# Designing a minibinder against phosphoribosylglycinamide formyltransferase

The surface covered by the binder, on phosphoribosylglycinamide formyltransferase from Actinomycetes, consisted mostly of loops. It included the N-terminal segment, an exposed histidine, a hydrophobic patch around a tyrosine, and a stretch rich in glycine and basic residues. All structures and outcomes described here are predictions from models, and none was checked by experiment.

Target sequence: MPHPIMFDDADPYLVRVRTIALALPDATEVVAHGRPTFRCGKMFGNYGGGVKGSKIRHDQSILVLADDSERPALLDDPRFFLPAYLGPAGWVGLILDDDTDWDEVAELLDTSYRQIAPKRSLAKLDSL

Starting binder, 72 residues: MKKLTKEEEFIEYIKDLAKDFGFTIKELKKNFDNNEEIAFNSLANIYEQEYGELSEEDLEILREAVKEIYKQ

In the starting design, binder helix 1 lay against target H33, and side chains from all three helices gathered around target Y85. Helix 3 also reached the target's N-terminus and its residues 53 to 57. Every mutation below was in the binder, and each mutant was made from, and compared with, the best design so far.

## 1. Q49E

Q49, in helix 3, packed against target K55 and hydrogen bonded to the backbone of S54 and I56, while its own backbone bonded to R57. With glutamate here, predicted affinity was lower, and Q49 was kept. The model could not place the mutant with confidence. Glutamate lacks the amide that donates hydrogen bonds to backbone carbonyls, which may have mattered in this sequence background.

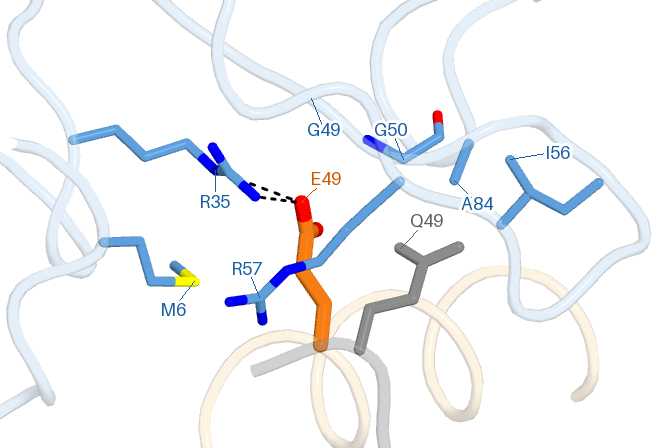
Q49E near target R35, I56 and R57, with the old side chain in gray, the new one in orange and target residues in blue. Dashes in these pictures mark polar contacts in a single prediction; the discussion ignores those that don't recur across predictions.

## 2. Y13P, D20E and F23I

In helix 1, Y13 touched target H3 and H33, and D20 contacted A32, H33 and R39. The loop residue F23 rested on target Y85 and A89. Together, the mutations were predicted to impair binding severely and were discarded. No reliable binding mode emerged. Proline may have disrupted the helix, although its effect could not be separated from the others.

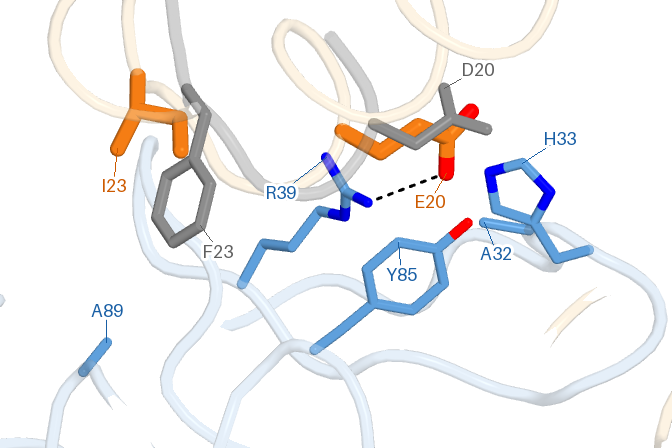
D20E and F23I with target A32, H33, R39, Y85 and A89.

## 3. E53D

E53, in the loop after helix 3, had no stable contact with the target. Predicted affinity was higher with aspartate, making this the best design so far. D53 formed a salt bridge with target K55. Since the charge was unchanged, the shorter side chain probably positioned its carboxylate better.

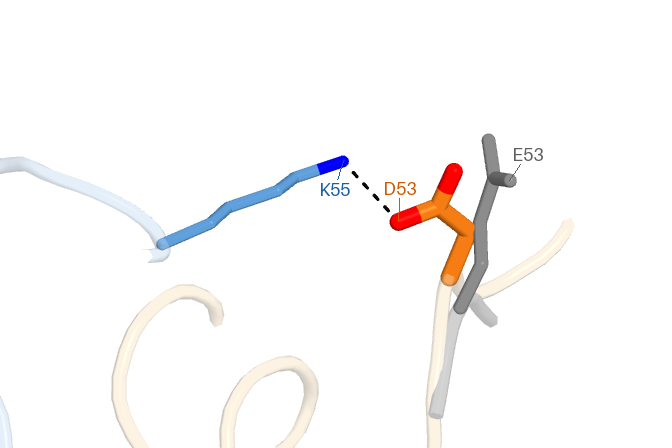
E53D beside target K55.

## 4. S42A, L43N and N45Q

Of these helix 3 residues, S42 and L43 made no persistent contact, while N45 touched target G53 and bonded to the S54 backbone. The combination was predicted to improve binding greatly, and all three mutations were carried forward.

A42 now packed against target Y85, which N43 only grazed. Q45 hydrogen bonded to the target backbone at V51, G53 and S54 and touched K52 and A84. The longer amide plausibly reached more of the loop's exposed backbone, and alanine suits both a helix and an aromatic neighbour, but no single mutation could be credited.

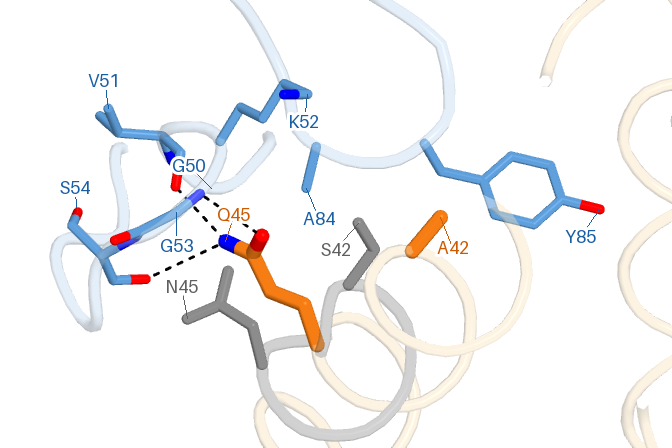
N45Q and S42A with target V51, G53, S54, A84 and Y85.

## 5. L17M, F21W and Y51N

In helix 1, L17 lay against target H33 and Y85, and F21 against M43, Y85 and L86. Y51, in helix 3, packed on target M1 and P4 and hydrogen bonded to H3 and the P2 backbone. The mutant had much lower predicted affinity and was set aside. M17 and W21 retained their predecessors' partners, but N51 merely brushed P4, and binder D20 lost its hold on H33. Losing the tyrosine's grip on the N-terminus was one likely contributor.

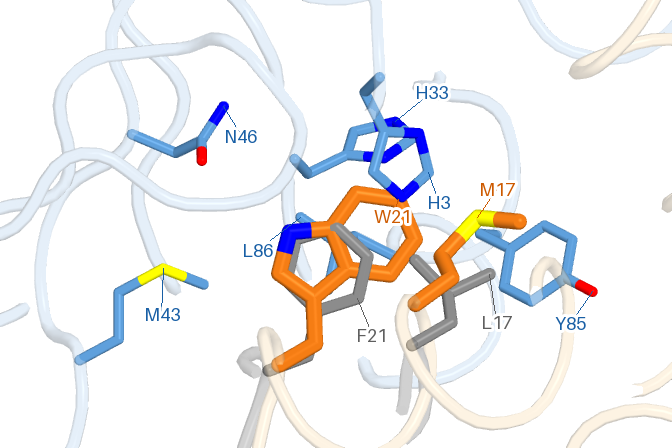
F21W and L17M with target H33, M43, Y85 and L86.

## 6. I46T

I46, in helix 3, packed against target A84 and Y85. This mutation alone was predicted to impair binding sharply, so isoleucine stayed. T46 scarcely reached either residue, and binder D20 again lost contact with H33. The smaller, more polar threonine probably left this hydrophobic site underfilled.

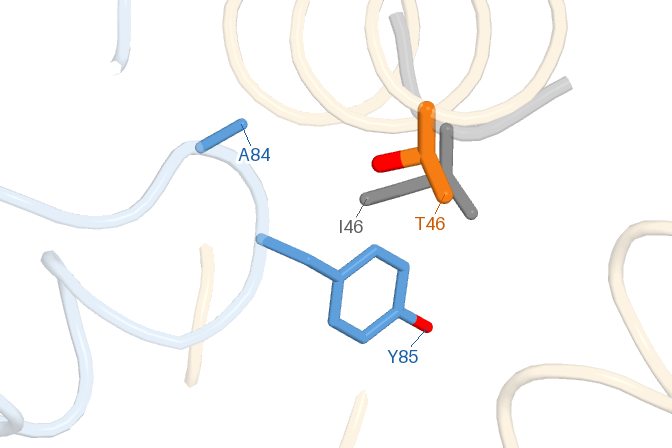
I46T with target A84 and Y85.

## 7. D20E, F23Y and E50D

D20 hydrogen bonded to target H33, and F23 covered Y85, L86 and A89. E50, in helix 3, bonded to both target H3 and H33 and touched P4. Although each mutation was conservative, predicted affinity was far lower and none was retained. The binder's position became uncertain. Changing the reach of two carboxylates may have upset the histidine contacts, and the added hydroxyl may have fitted poorly.

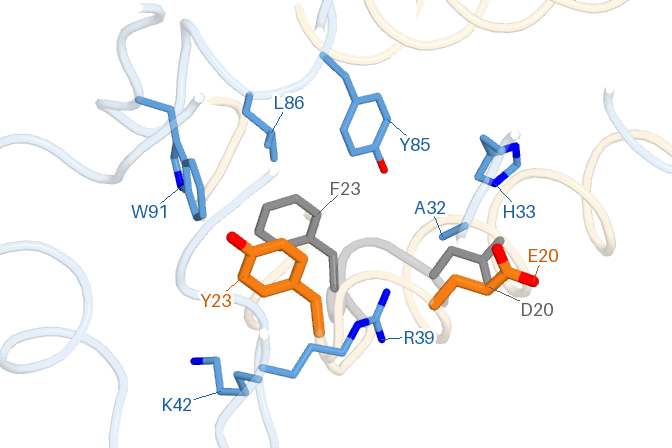
D20E and F23Y with target H33, R39, Y85 and L86.

## 8. D20T, Q49S and E50K

D20 and E50 both bonded to target H33, while Q49 now lay against R57. Replacing all three was predicted to impair binding greatly, and the mutant was dropped. It had no dependable modelled complex. Lysine at position 50 could have been repelled by the nearby target R35 and R57, though this was not isolated.

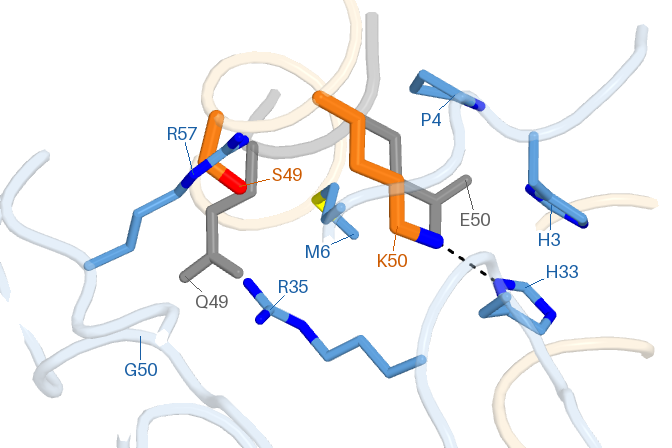
E50K and Q49S with target H3, H33, R35 and R57.

## 9. D16E, L17F and Y51R

D16, in helix 1, grazed target H33, L17 packed on H33 and Y85, and Y51 held the target's N-terminus. Predicted affinity was again much lower, leaving the best design so far unchanged. E16 made no lasting contact, while F17 kept both partners. R51 bonded to the backbone of M1 and P2 but lost the H3 bond and the packing, suggesting that backbone bonds could not substitute for the tyrosine's fit.

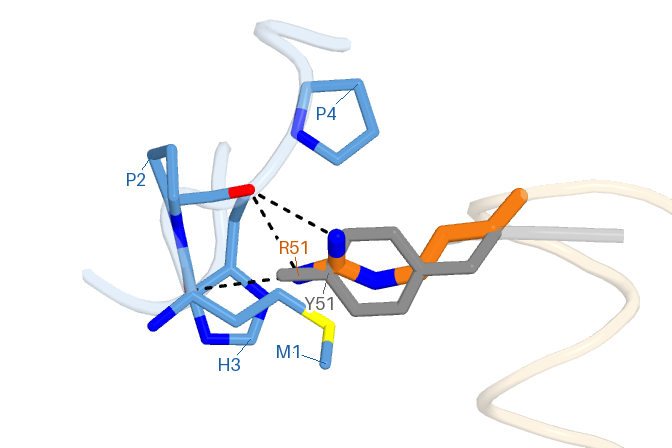
Y51R with target M1, P2, H3 and P4.

## 10. Y47I

Y47, in helix 3, rested against target M1. Isoleucine was predicted to impair binding and was not adopted. I47 had no consistent target contact, and binder F23 and A42 came away from Y85. The shorter, branched side chain may have both missed M1 and shifted the helix packing.

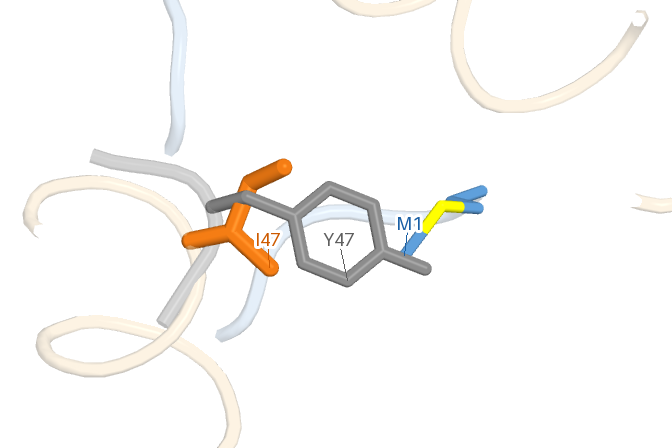
Y47I beside target M1.

## 11. Q49H

Q49 packed against target R57 and bonded to it through the binder's backbone. Histidine gave a lower predicted affinity, so glutamine remained. H49 kept those contacts and added target G50, S54 and K55, but binder Q45 lost its bonds to V51 and S54. The ring may have gained its contacts at its neighbour's expense.

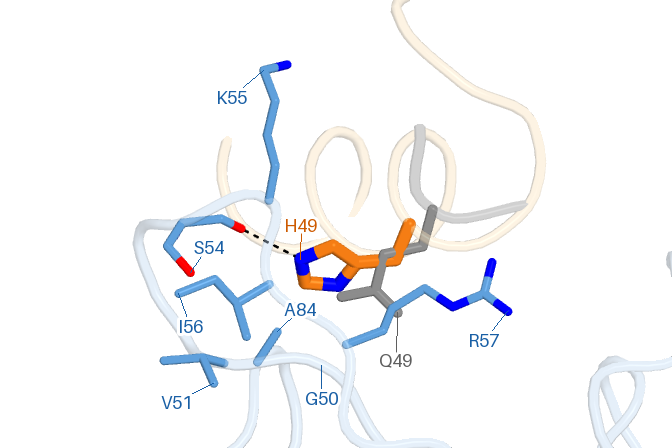
Q49H with target G50, S54, K55 and R57.

## 12. F32Y, I46K and Q49L

F32, in helix 2, touched target Y85 and P88, I46 covered A84 and Y85, and Q49 met R57. The mutant was rejected because its predicted affinity was far lower. No trustworthy placement was found. A charged lysine in the hydrophobic site of I46 was a plausible cause, consistent with mutant 6.

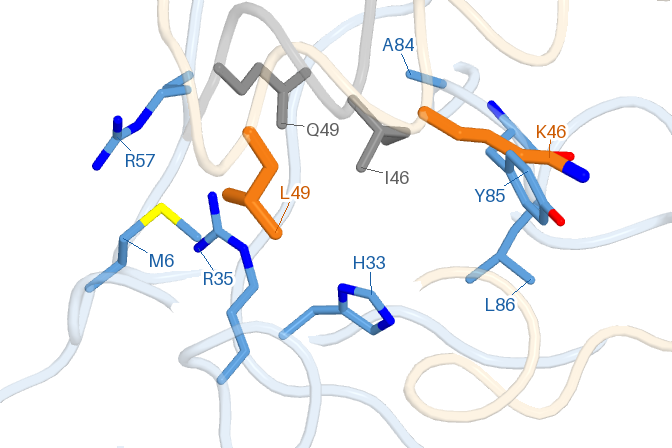
Q49L and I46K, laid onto the earlier design's pose, with target R57, A84 and Y85.

## 13. Y13H, I46V and E50D

Y13 leaned on target H33, I46 on A84 and Y85, and E50 bridged H3 and H33. These mutations were predicted to impair binding markedly and went no further. The arrangement of the complex was left in doubt. All three side chains became smaller, so several contacts may have weakened at once.

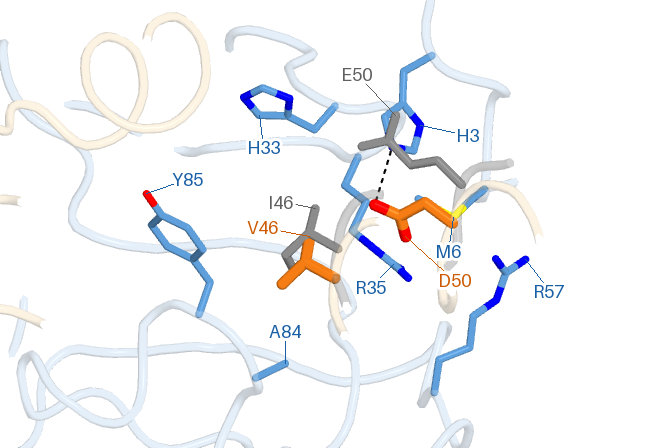
E50D and I46V with target H3, H33, A84 and Y85.

## 14. F21H, L28F and E50Y

F21 and the helix 2 residue L28 both packed on target Y85, while E50 bonded to the two target histidines. Predicted affinity was much lower, and the earlier residues were kept. The model settled on no convincing complex. A polar ring at 21, crowding at 28 or the missing carboxylate at 50 could each have contributed.

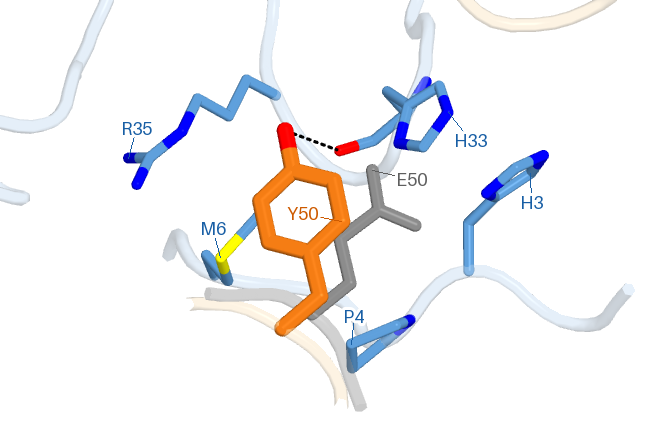
E50Y with target H3, P4, H33 and R35.

## 15. Q49E

The first mutation recurred, now in a binder carrying A42, N43, Q45 and D53, where Q49 contacted only target R57. This time it was predicted to improve binding and was carried forward. E49 preserved the R57 contacts and formed a salt bridge with target R35. Because Q45 now bonded to the target loop, the amide at 49 may have become dispensable, allowing a negative charge to complement the arginines.

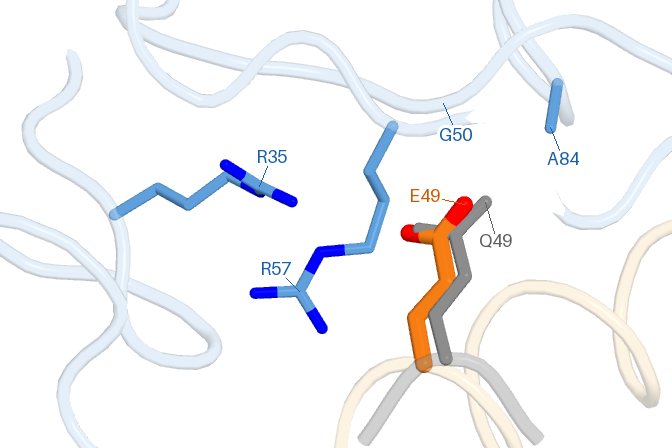
Q49E with target R35, G50 and R57.

## 16. I11E and D20T

In helix 1, I11 had no regular target contact, whereas D20 touched A32, hydrogen bonded to H33 and bonded through its backbone to R39. The pair gave a higher predicted affinity and became the best design so far. E11 stayed clear of the target. T20 kept the H33 packing and the R39 bond but lost the other contacts, which did not explain the gain. The result did show that D20T, also present in mutant 8, could be accommodated.

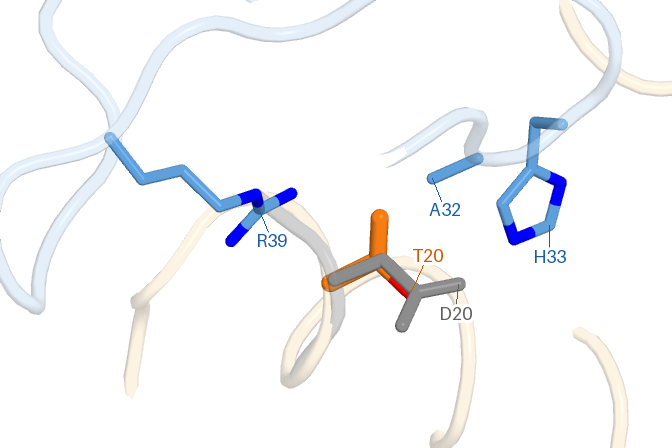
D20T with target A32, H33 and R39.

## 17. D16L

D16 now hydrogen bonded to target H33. Leucine was predicted to impair binding severely, and aspartate was retained. The mutant could not be docked with any certainty. Leucine cannot make that bond, which may have become more important once position 20 no longer supplied one.

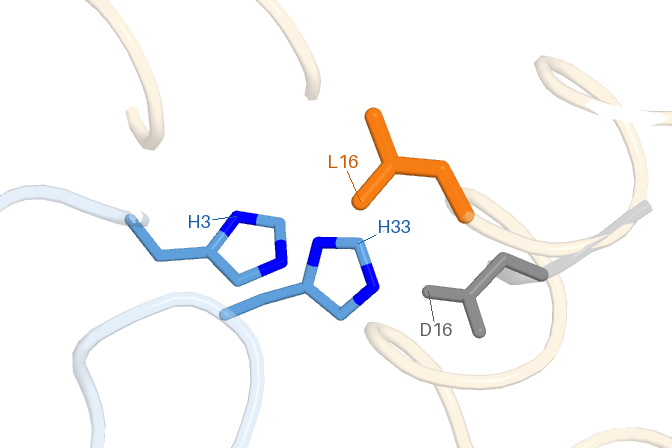
D16L, laid onto the earlier design's pose, with target H3 and H33.

## What the target asks of a binder

The best design overall was mutant 16, carrying I11E, D20T, S42A, L43N, N45Q, Q49E and E53D. Its interface was modelled with confidence, and its predicted affinity was much higher than that of the starting design.

Final sequence: MKKLTKEEEFEEYIKDLAKTFGFTIKELKKNFDNNEEIAFNANAQIYEEEYGDLSEEDLEILREAVKEIYKQ

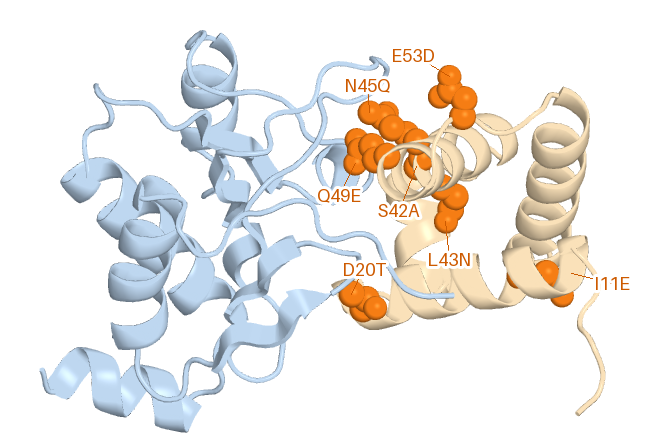
The final complex, with the target in pale blue, the binder in pale orange and side chains that differ from the start as orange spheres.

The predictions favored a hydrophobic cluster around target Y85, formed by binder L17, F21, L28, F32, A42 and I46, with F23 on the adjacent L86 and A89. The evidence was clearest for isoleucine at 46. Around target H3 and H33, they favored the carboxylates of binder D16 and E50, with tyrosines at 47 and 51 toward the target's N-terminus. Positions 50 and 51, however, were only mutated alongside others.

At the target's basic loop, the favored binder offered an amide, Q45, to the backbone and acidic residues to the positive side chains. Binder E48 and D53 paired with K55, and E49 lay against R57, although its R35 salt bridge was not evident in the final model and its benefit depended on the background. The predictions argued against a smaller, polar residue at 46, leucine at 16, isoleucine at 47 and histidine at 49, whose extra contacts came with the loss of neighbouring hydrogen bonds.